# Reading the interface of a minibinder against a Streptomyces HEAT repeat protein

The starting design was an 86-residue minibinder that sat against a mostly helical surface of a HEAT repeat domain-containing protein from Streptomyces. Nothing was measured: all structures and effects on binding were computed predictions.

Target sequence: MDRPDVVLAAFERGEPRVGEAVIGLALNHDDPAAVLPMVARALESADREIRRQGVIALAHVARLHRTVDRRCLELLRRCPRGNEADDDLWSFVPHRELPPWLWRHHLRERLVDRLRRPFD

Starting binder sequence: MERELKKIIKYFRYNDKDEEIFRKMLEILIKAYREDMSAEEVAEELREYFKKLGLEGSYFYNAIVKYVAREYEKAKRRLRRRRRRR

This is the structural model for those sequences.
Amino acid sequence: MDRPDVVLAAFERGEPRVGEAVIGLALNHDDPAAVLPMVARALESADREIRRQGVIALAHVARLHRTVDRRCLELLRRCPRGNEADDDLWSFVPHRELPPWLWRHHLRERLVDRLRRPFD
Amino acid sequence: MERELKKIIKYFRYNDKDEEIFRKMLEILIKAYREDMSAEEVAEELREYFKKLGLEGSYFYNAIVKYVAREYEKAKRRLRRRRRRR
Repeated sequence: MDRPDVVLAAFERGEPRVGEAVIGLALNHDDPAAVLPMVARALESADREIRRQGVIALAHVARLHRTVDRRCLELLRRCPRGNEADDDLWSFVPHRELPPWLWRHHLRERLVDRLRRPFD
Repeated sequence: MERELKKIIKYFRYNDKDEEIFRKMLEILIKAYREDMSAEEVAEELREYFKKLGLEGSYFYNAIVKYVAREYEKAKRRLRRRRRRR
């Protein structure tokens, strides 16, 4: 479960709980370079729940390893904004490594929040 | 102490929305710290809890047991270090 080769085999078998395995890998495997390809496979899935679990796994990679790769960012862009990975990438990964569309999302959220504080 | 232990499980973002599981895990962690339990003892207690819920075969819950026990050990060492500086 916390081994990339076991997670890959689960994808190849069509294991219905493979998204849970990807989250477990993100939580417990030490090398983000081995984890991120499995996160990308979850994010590419035709199954909505597996894609959701890929987003959660990416959030854990961001929090635990303070990194991300280009492929996961490309796939995440296709997801609705405001998800767990959007938040954790912003919180834990150096902002200079984050793409413009993620910057736009967080700057928009900051602007909206300030306009809703009439007593500032 | 409770705040540091809560941080271990605060970031659990998965499809389990059962607040009872969160509360019970926190209870286990607080008890473990007070009794100076090892990470292995925490893992065993979490496994027993999940077994009662029928979750012992779950990839997800097995990964959580491993993660939480590891993070508990780290938190325990930090909390004990602060106390010894006094």

The binder's helix 4 made most of the contacts. Its Y59 rested on target M1 and A21, and its F60 on target E20 and I23. Binder A63 lay against target G24, with a backbone hydrogen bond to target N28. Binder K66 also touched N28 and formed a salt bridge with target D2. Binder Y67 leaned on target L27 and hydrogen-bonded to target R63, while binder R70 hydrogen-bonded to the target's N28 and L27 backbone. Elsewhere in the binder, Y11 in helix 1 met target R63, and loop residue S58 hydrogen-bonded to target E20.

## Variant 1: positions 63 and 66

The replacements were A to M at position 63 and K to R at position 66, both in binder helix 4. In terms of predicted binding, this was a large step backward from the starting design, which remained the current lead. The variant could not be placed reliably on the target. Methionine may have been too long for the space over target G24, although arginine could also have disturbed the salt bridge to target D2.

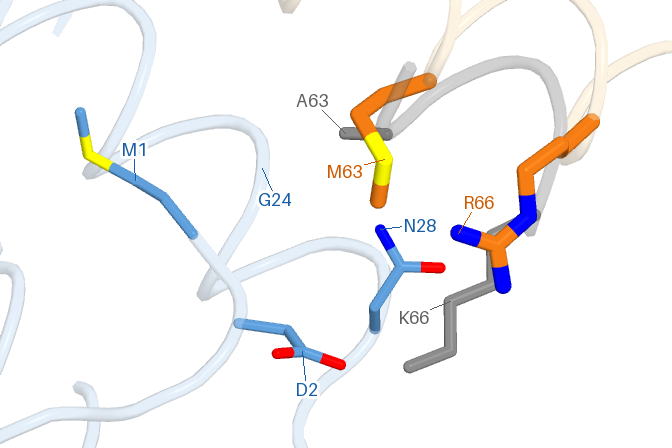
The replacements A to M at position 63 and K to R at position 66, with old side chains gray, new ones orange, and target M1, D2, G24 and N28 blue. The close-ups each come from a single predicted structure, whose polar contacts are dashed; the text follows the consensus of the predictions, so the two can differ.

## Variant 2: positions 14 and 63

This variant combined Y to L at position 14, in helix 1, with A to M at position 63. Its predicted binding was severely impaired, and no dependable binding arrangement emerged. Binder Y14 had only grazed target I56, so the recurring methionine was the likelier cause, though it was not tested alone.

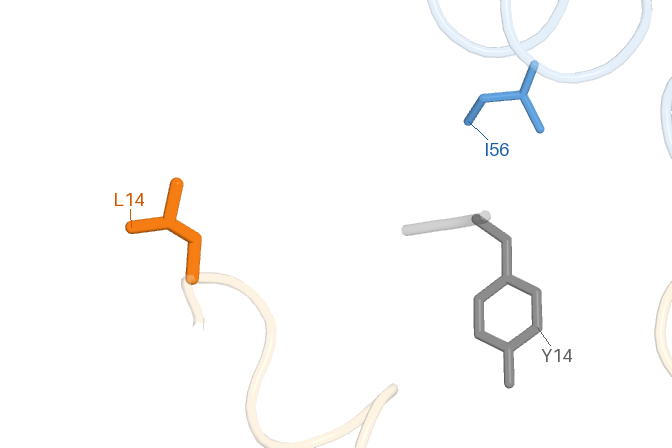
Y to L at position 14 beside target I56, with the variant overlaid on the earlier design's pose.

## Variant 3: positions 59 and 63

With Y to H at position 59 and A to F at position 63, the binder was expected to bind far worse. Its placement was uncertain. Histidine offered less surface to target M1 and A21, while phenylalanine put a rigid ring where a methyl group had met target G24. Either could have unseated helix 4.

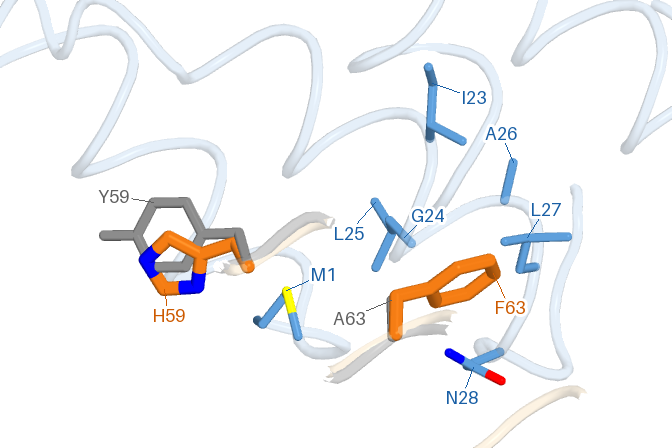
Y to H at position 59 and A to F at position 63, overlaid on the earlier pose, near target M1 and I23 through N28.

## Variant 4: positions 14 and 15

Helix 1 received Y to R at position 14 and N to Y at position 15. For predicted binding, this was an improvement, and the variant became the current lead with both replacements carried forward.

Binder Y14 and N15 had merely brushed target I56 and E49, respectively. Now R14 lay against target E84 and formed a salt bridge with target D88, bringing positive charge to an acidic patch. The new Y15 settled on target I23 and I56 and hydrogen-bonded to target H60, a setting suited to tyrosine's nonpolar ring and polar hydroxyl. Together these gains apparently outweighed the loss of the hydrogen bond from binder S58 to target E20.

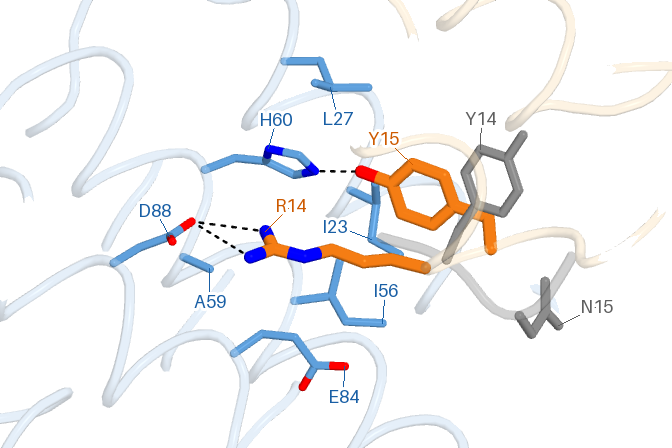
Y to R at position 14 and N to Y at position 15 among target I23, I56, H60, E84 and D88.

## Variant 5: positions 11 and 66

The replacements were Y to W at position 11 and K to N at position 66. Modelled binding was much weaker than the current lead's. Where binder Y11 had rested on target R63, W11 met target L27 and H60 instead. The short, neutral N66 lost the salt bridge to target D2 and scarcely reached target N28. The larger ring found new neighbours, but the exchange as a whole was unfavorable, and either replacement could have been responsible.

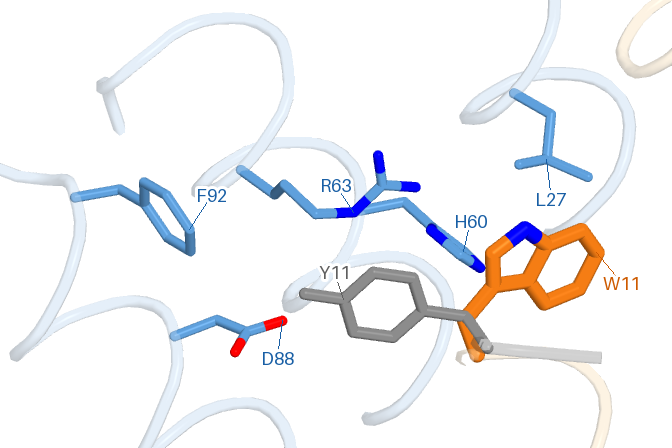
Y to W at position 11 near target L27, H60, R63, D88 and F92.

## Variant 6: positions 14 and 15

With R to K at position 14 and Y to H at position 15, the binder was predicted to bind far worse than the current lead. No trustworthy complex was obtained, although both replacements looked mild. Lysine kept the charge but may have reached target D88 less well than arginine, and histidine may have covered target I23 and I56 less well than tyrosine.

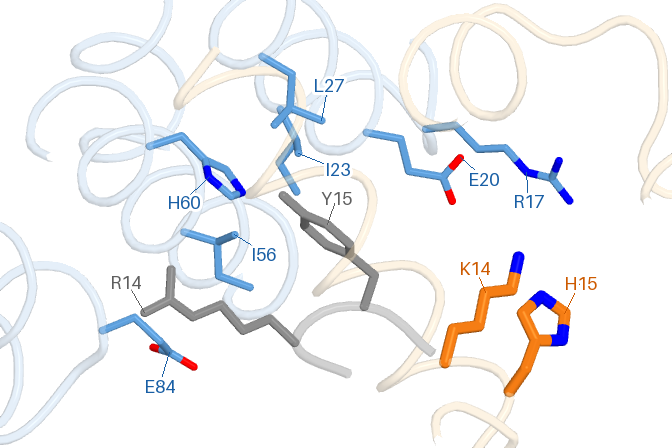
R to K at position 14 and Y to H at position 15, overlaid on the earlier pose, near target I23, I56, H60 and E84.

## Variant 7: positions 14 and 63

This variant paired R to L at position 14 with A to Y at position 63. In computed binding, it fell far behind the current lead, and its position on the target was unresolved. Leucine could not keep the salt bridge to target D88. Tyrosine probably crowded the spot where binder A63 had made its backbone hydrogen bond to target N28.

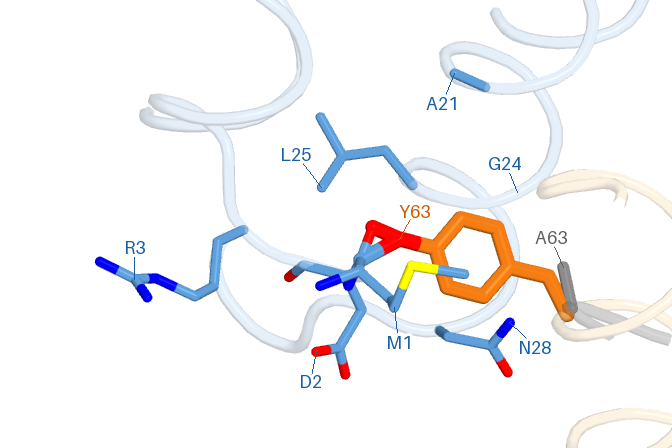
A to Y at position 63 near target M1, A21, G24, L25 and N28.

## Variant 8: positions 14 and 58

Here R to L at position 14 came with S to E at position 58, in a loop. Predicted binding was impaired, so the current lead stood. Binder L14 made no lasting contact, giving up target E84 and D88. Binder E58 only skimmed target R17, much as S58 had skimmed target E20, and binder Y67 lost a backbone hydrogen bond to target N28. The missing salt bridge was a reasonable explanation, though the glutamate's share could not be separated.

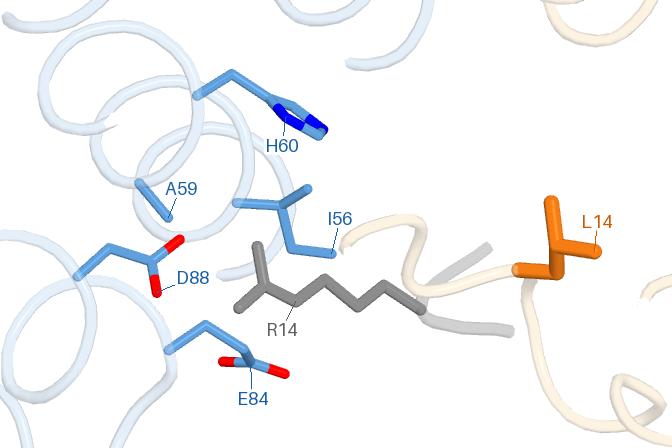
R to L at position 14 near target I56, H60, E84 and D88.

## Variant 9: positions 15 and 63

With Y to T at position 15 and A to L at position 63, the binder was expected to hold the target much less well than the current lead. It had no reliable placement. Threonine was probably too short to span target I23, I56 and H60, and leucine again added bulk where helix 4 ran close to the target.

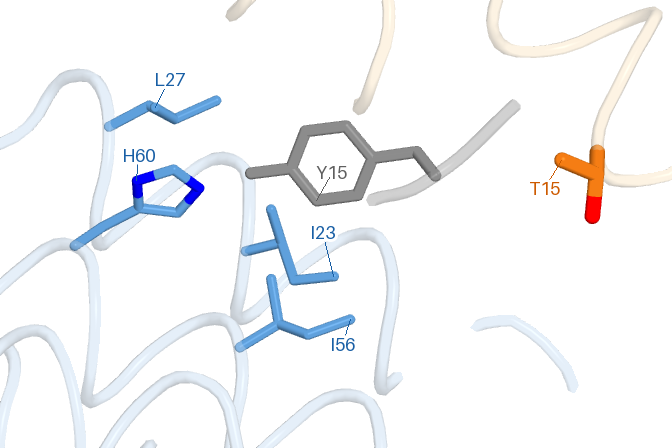
Y to T at position 15, overlaid on the earlier pose, near target I23, L27, I56 and H60.

## Variant 10: positions 60 and 63

Helix 4 received F to N at position 60 and A to I at position 63. For predicted binding, this was a major setback from the current lead, leaving the complex poorly defined. Asparagine removed the ring that had lain against target E20. Isoleucine, which branches next to the backbone, may have obstructed the close approach to target N28.

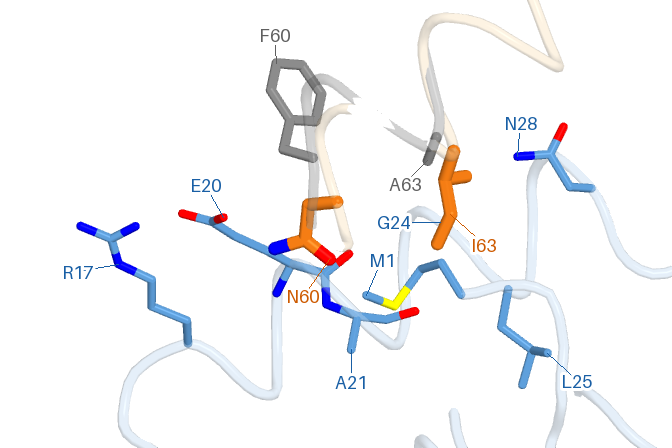
F to N at position 60 and A to I at position 63, overlaid on the earlier pose, near target E20, A21, G24 and N28.

## Variant 11: positions 11 and 59

The replacements were Y to L at position 11 and Y to F at position 59. Computed binding was greatly impaired relative to the current lead. Binder Y11 had touched target R63, and binder Y59 target M1, but the new contacts could not be established. Phenylalanine removed only a hydroxyl, whereas leucine removed an aromatic face suited to lying against arginine, perhaps the greater loss.

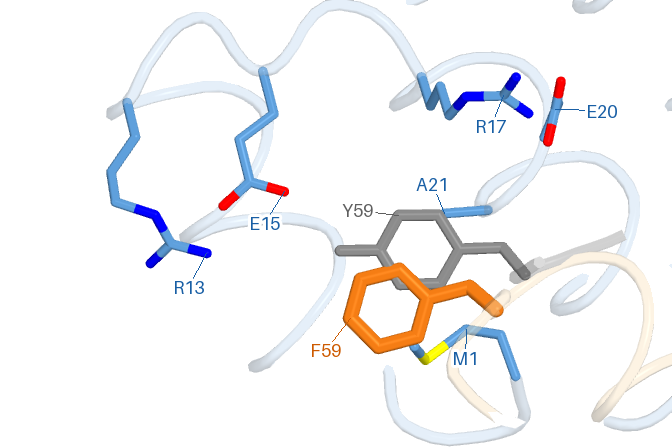
Y to F at position 59 near target M1, E15, R17, E20 and A21.

## Variant 12: positions 59 and 67

With Y to W at position 59 and Y to V at position 67, the binder was predicted to bind far worse than the current lead. No clear arrangement emerged. Binder Y67 had nestled against target L27 and L64, with a hydrogen bond to target R63 and a backbone one to target N28. Valine lacked its reach and hydroxyl, while tryptophan may have fitted poorly beside target M1.

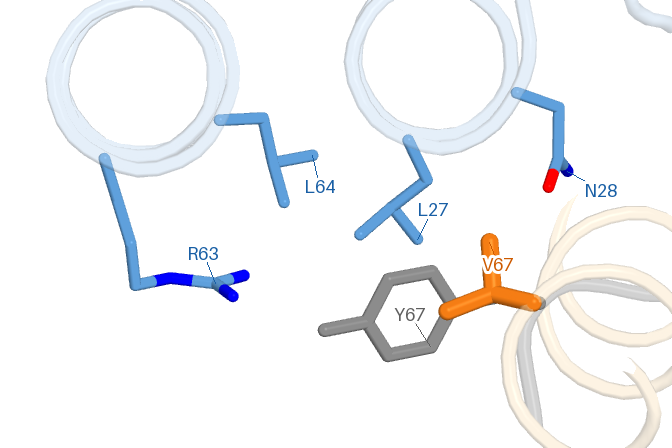
Y to V at position 67, overlaid on the earlier pose, near target L27, N28, R63 and L64.

## Variant 13: positions 11 and 15

Helix 1 received Y to Q at position 11 and Y to S at position 15. In modelled binding, this was a large step down from the current lead, and the binder's placement was doubtful. Both new side chains could form hydrogen bonds, but that presumably did not make up for the rings that had covered target R63, I23 and I56.

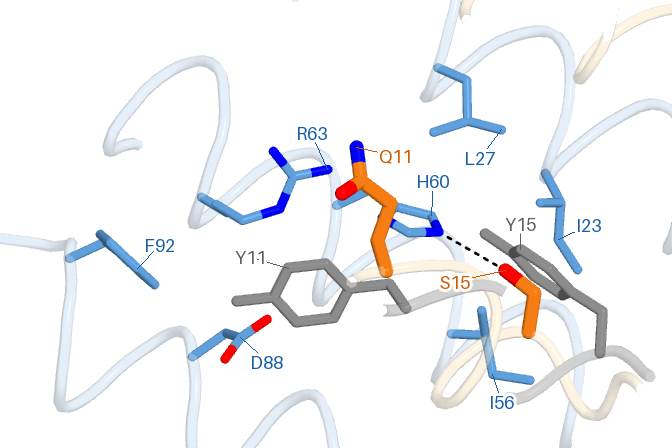
Y to Q at position 11 and Y to S at position 15 among target I23, I56, H60 and R63.

## Variant 14: positions 59 and 67

This variant joined Y to W at position 59 with Y to I at position 67. Predicted binding was far poorer than the current lead's, again without a dependable complex. Isoleucine was nonpolar like target L27 and L64, but its side chain could not hydrogen-bond to target R63. Because W59 also appeared in variant 12, neither result could be pinned on position 67.

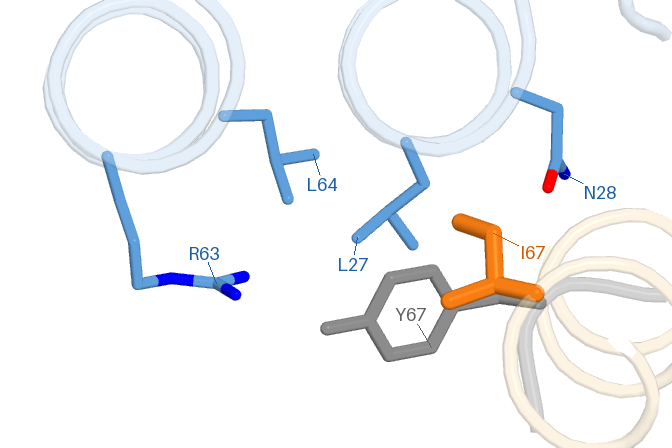
Y to I at position 67, overlaid on the earlier pose, near target L27, N28, R63 and L64.

## Variant 15: positions 11 and 59

With Y to L at position 11 and Y to S at position 59, the binder was expected to bind much worse than the current lead. The rings that had met target R63 and M1 were gone, and no credible placement remained. The leucine shared with variant 11 suggested that binder Y11 mattered, although both variants also lost Y59.

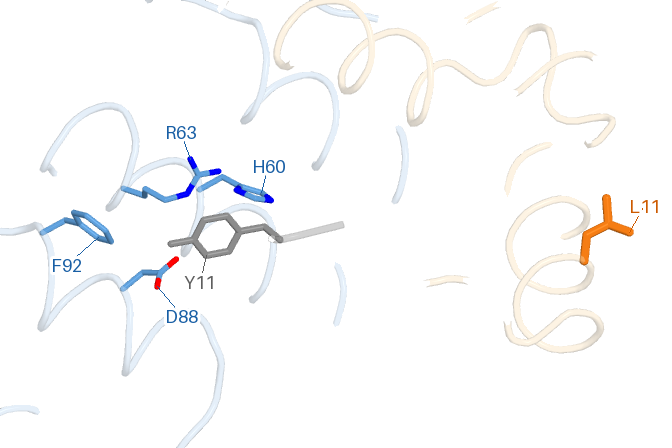
Y to L at position 11, overlaid on the earlier pose, near target H60, R63, D88 and F92.

## Variant 16: positions 12 and 57

The replacements were F to P at position 12, in helix 1, and G to E at position 57, in a loop. In terms of predicted binding, this was a large improvement, and the variant became the current lead, keeping both.

Neither old residue had made lasting contact with the target. The new P12 just brushed target H60, and E57 made a backbone hydrogen bond to target R17. Binder Y15 also gained contact with target E20 and Q53, including a hydrogen bond to the latter. Proline often disrupts helices, and here it may have adjusted helix 1 to seat Y15 more fully. Glutamate may have steadied the loop and complemented R17's positive charge. The contacts only partly explained so large a gain, and neither replacement could be credited alone.

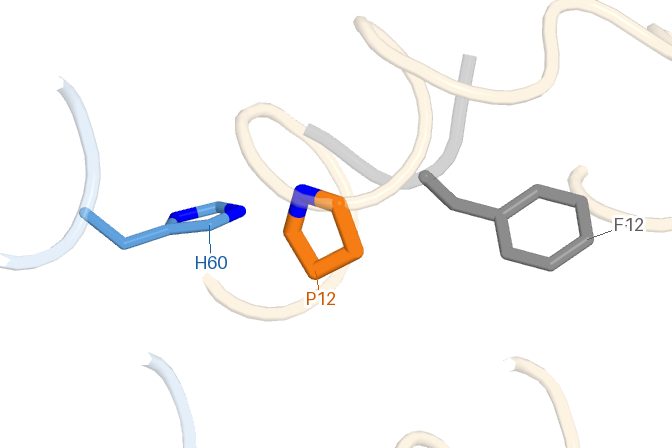
F to P at position 12 beside target H60.

## Variant 17: positions 14 and 57

This variant combined R to I at position 14 with E to H at position 57. Predicted binding was sharply impaired, and the current lead was retained. Neither new residue held onto the target, so the contacts with target E84, D88 and R17 at these positions disappeared. Binder Y15 also lost its contact with target E20 and I23 and its hydrogen bond to target Q53. Binder R13 came to rest on target E84, apparently too little to compensate.

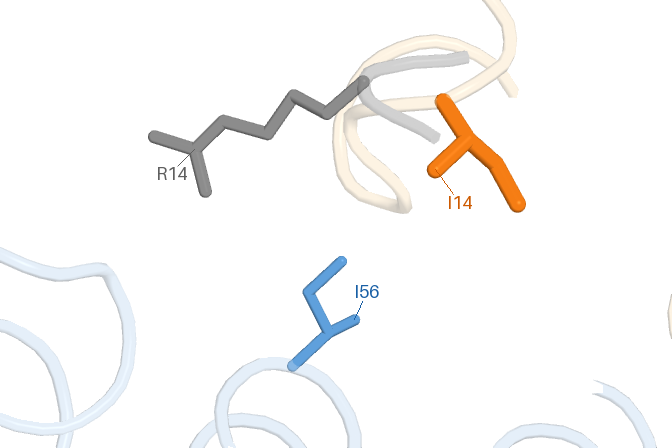
R to I at position 14 near target I56, with the old binder overlaid on the new pose.

## The best design

Variant 16 was the best overall, with a confidently modelled interface and far better predicted binding than the start. It carried F to P at position 12, Y to R at position 14, N to Y at position 15 and G to E at position 57.

Final binder sequence: MERELKKIIKYPRRYDKDEEIFRKMLEILIKAYREDMSAEEVAEELREYFKKLGLEESYFYNAIVKYVAREYEKAKRRLRRRRRRR

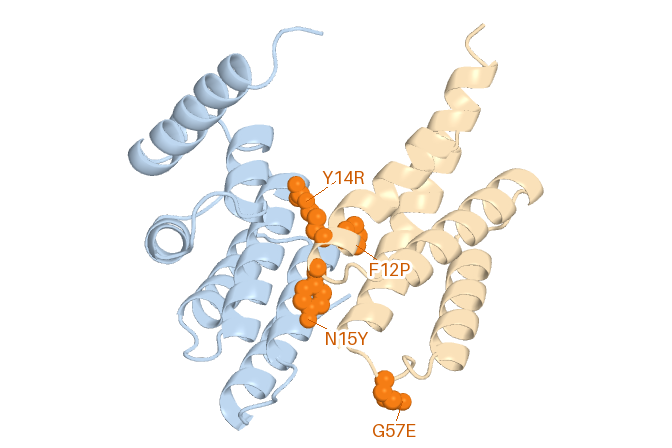
The whole final complex, with the target pale blue, the binder pale orange and side chains that differ from the start as orange spheres.

## What this target wants from a binder

Replacements always came in pairs, so preferences at single positions were inferences. In binder helix 1, the predictions favored arginine at 14 for target E84 and D88, tyrosine at 15 for target E20, I23, Q53 and I56, and tyrosine at 11 against target R63. They also favored proline at 12 together with glutamate at loop position 57, beside target R17.

In helix 4, they favored keeping aromatic Y59 and F60 around target E20, A21 and I23, and Y67 against target L27, L64 and R63. Long, basic K66 and R70 met target N28, though R70 was never varied. Binder position 63 appeared to need a small side chain over target G24, since every variant that enlarged the alanine was predicted to bind far worse.

The predictions thus argued against adding bulk at binder position 63, trading arginine at 14 for a nonpolar side chain, or exchanging the interface tyrosines, even for other aromatic residues.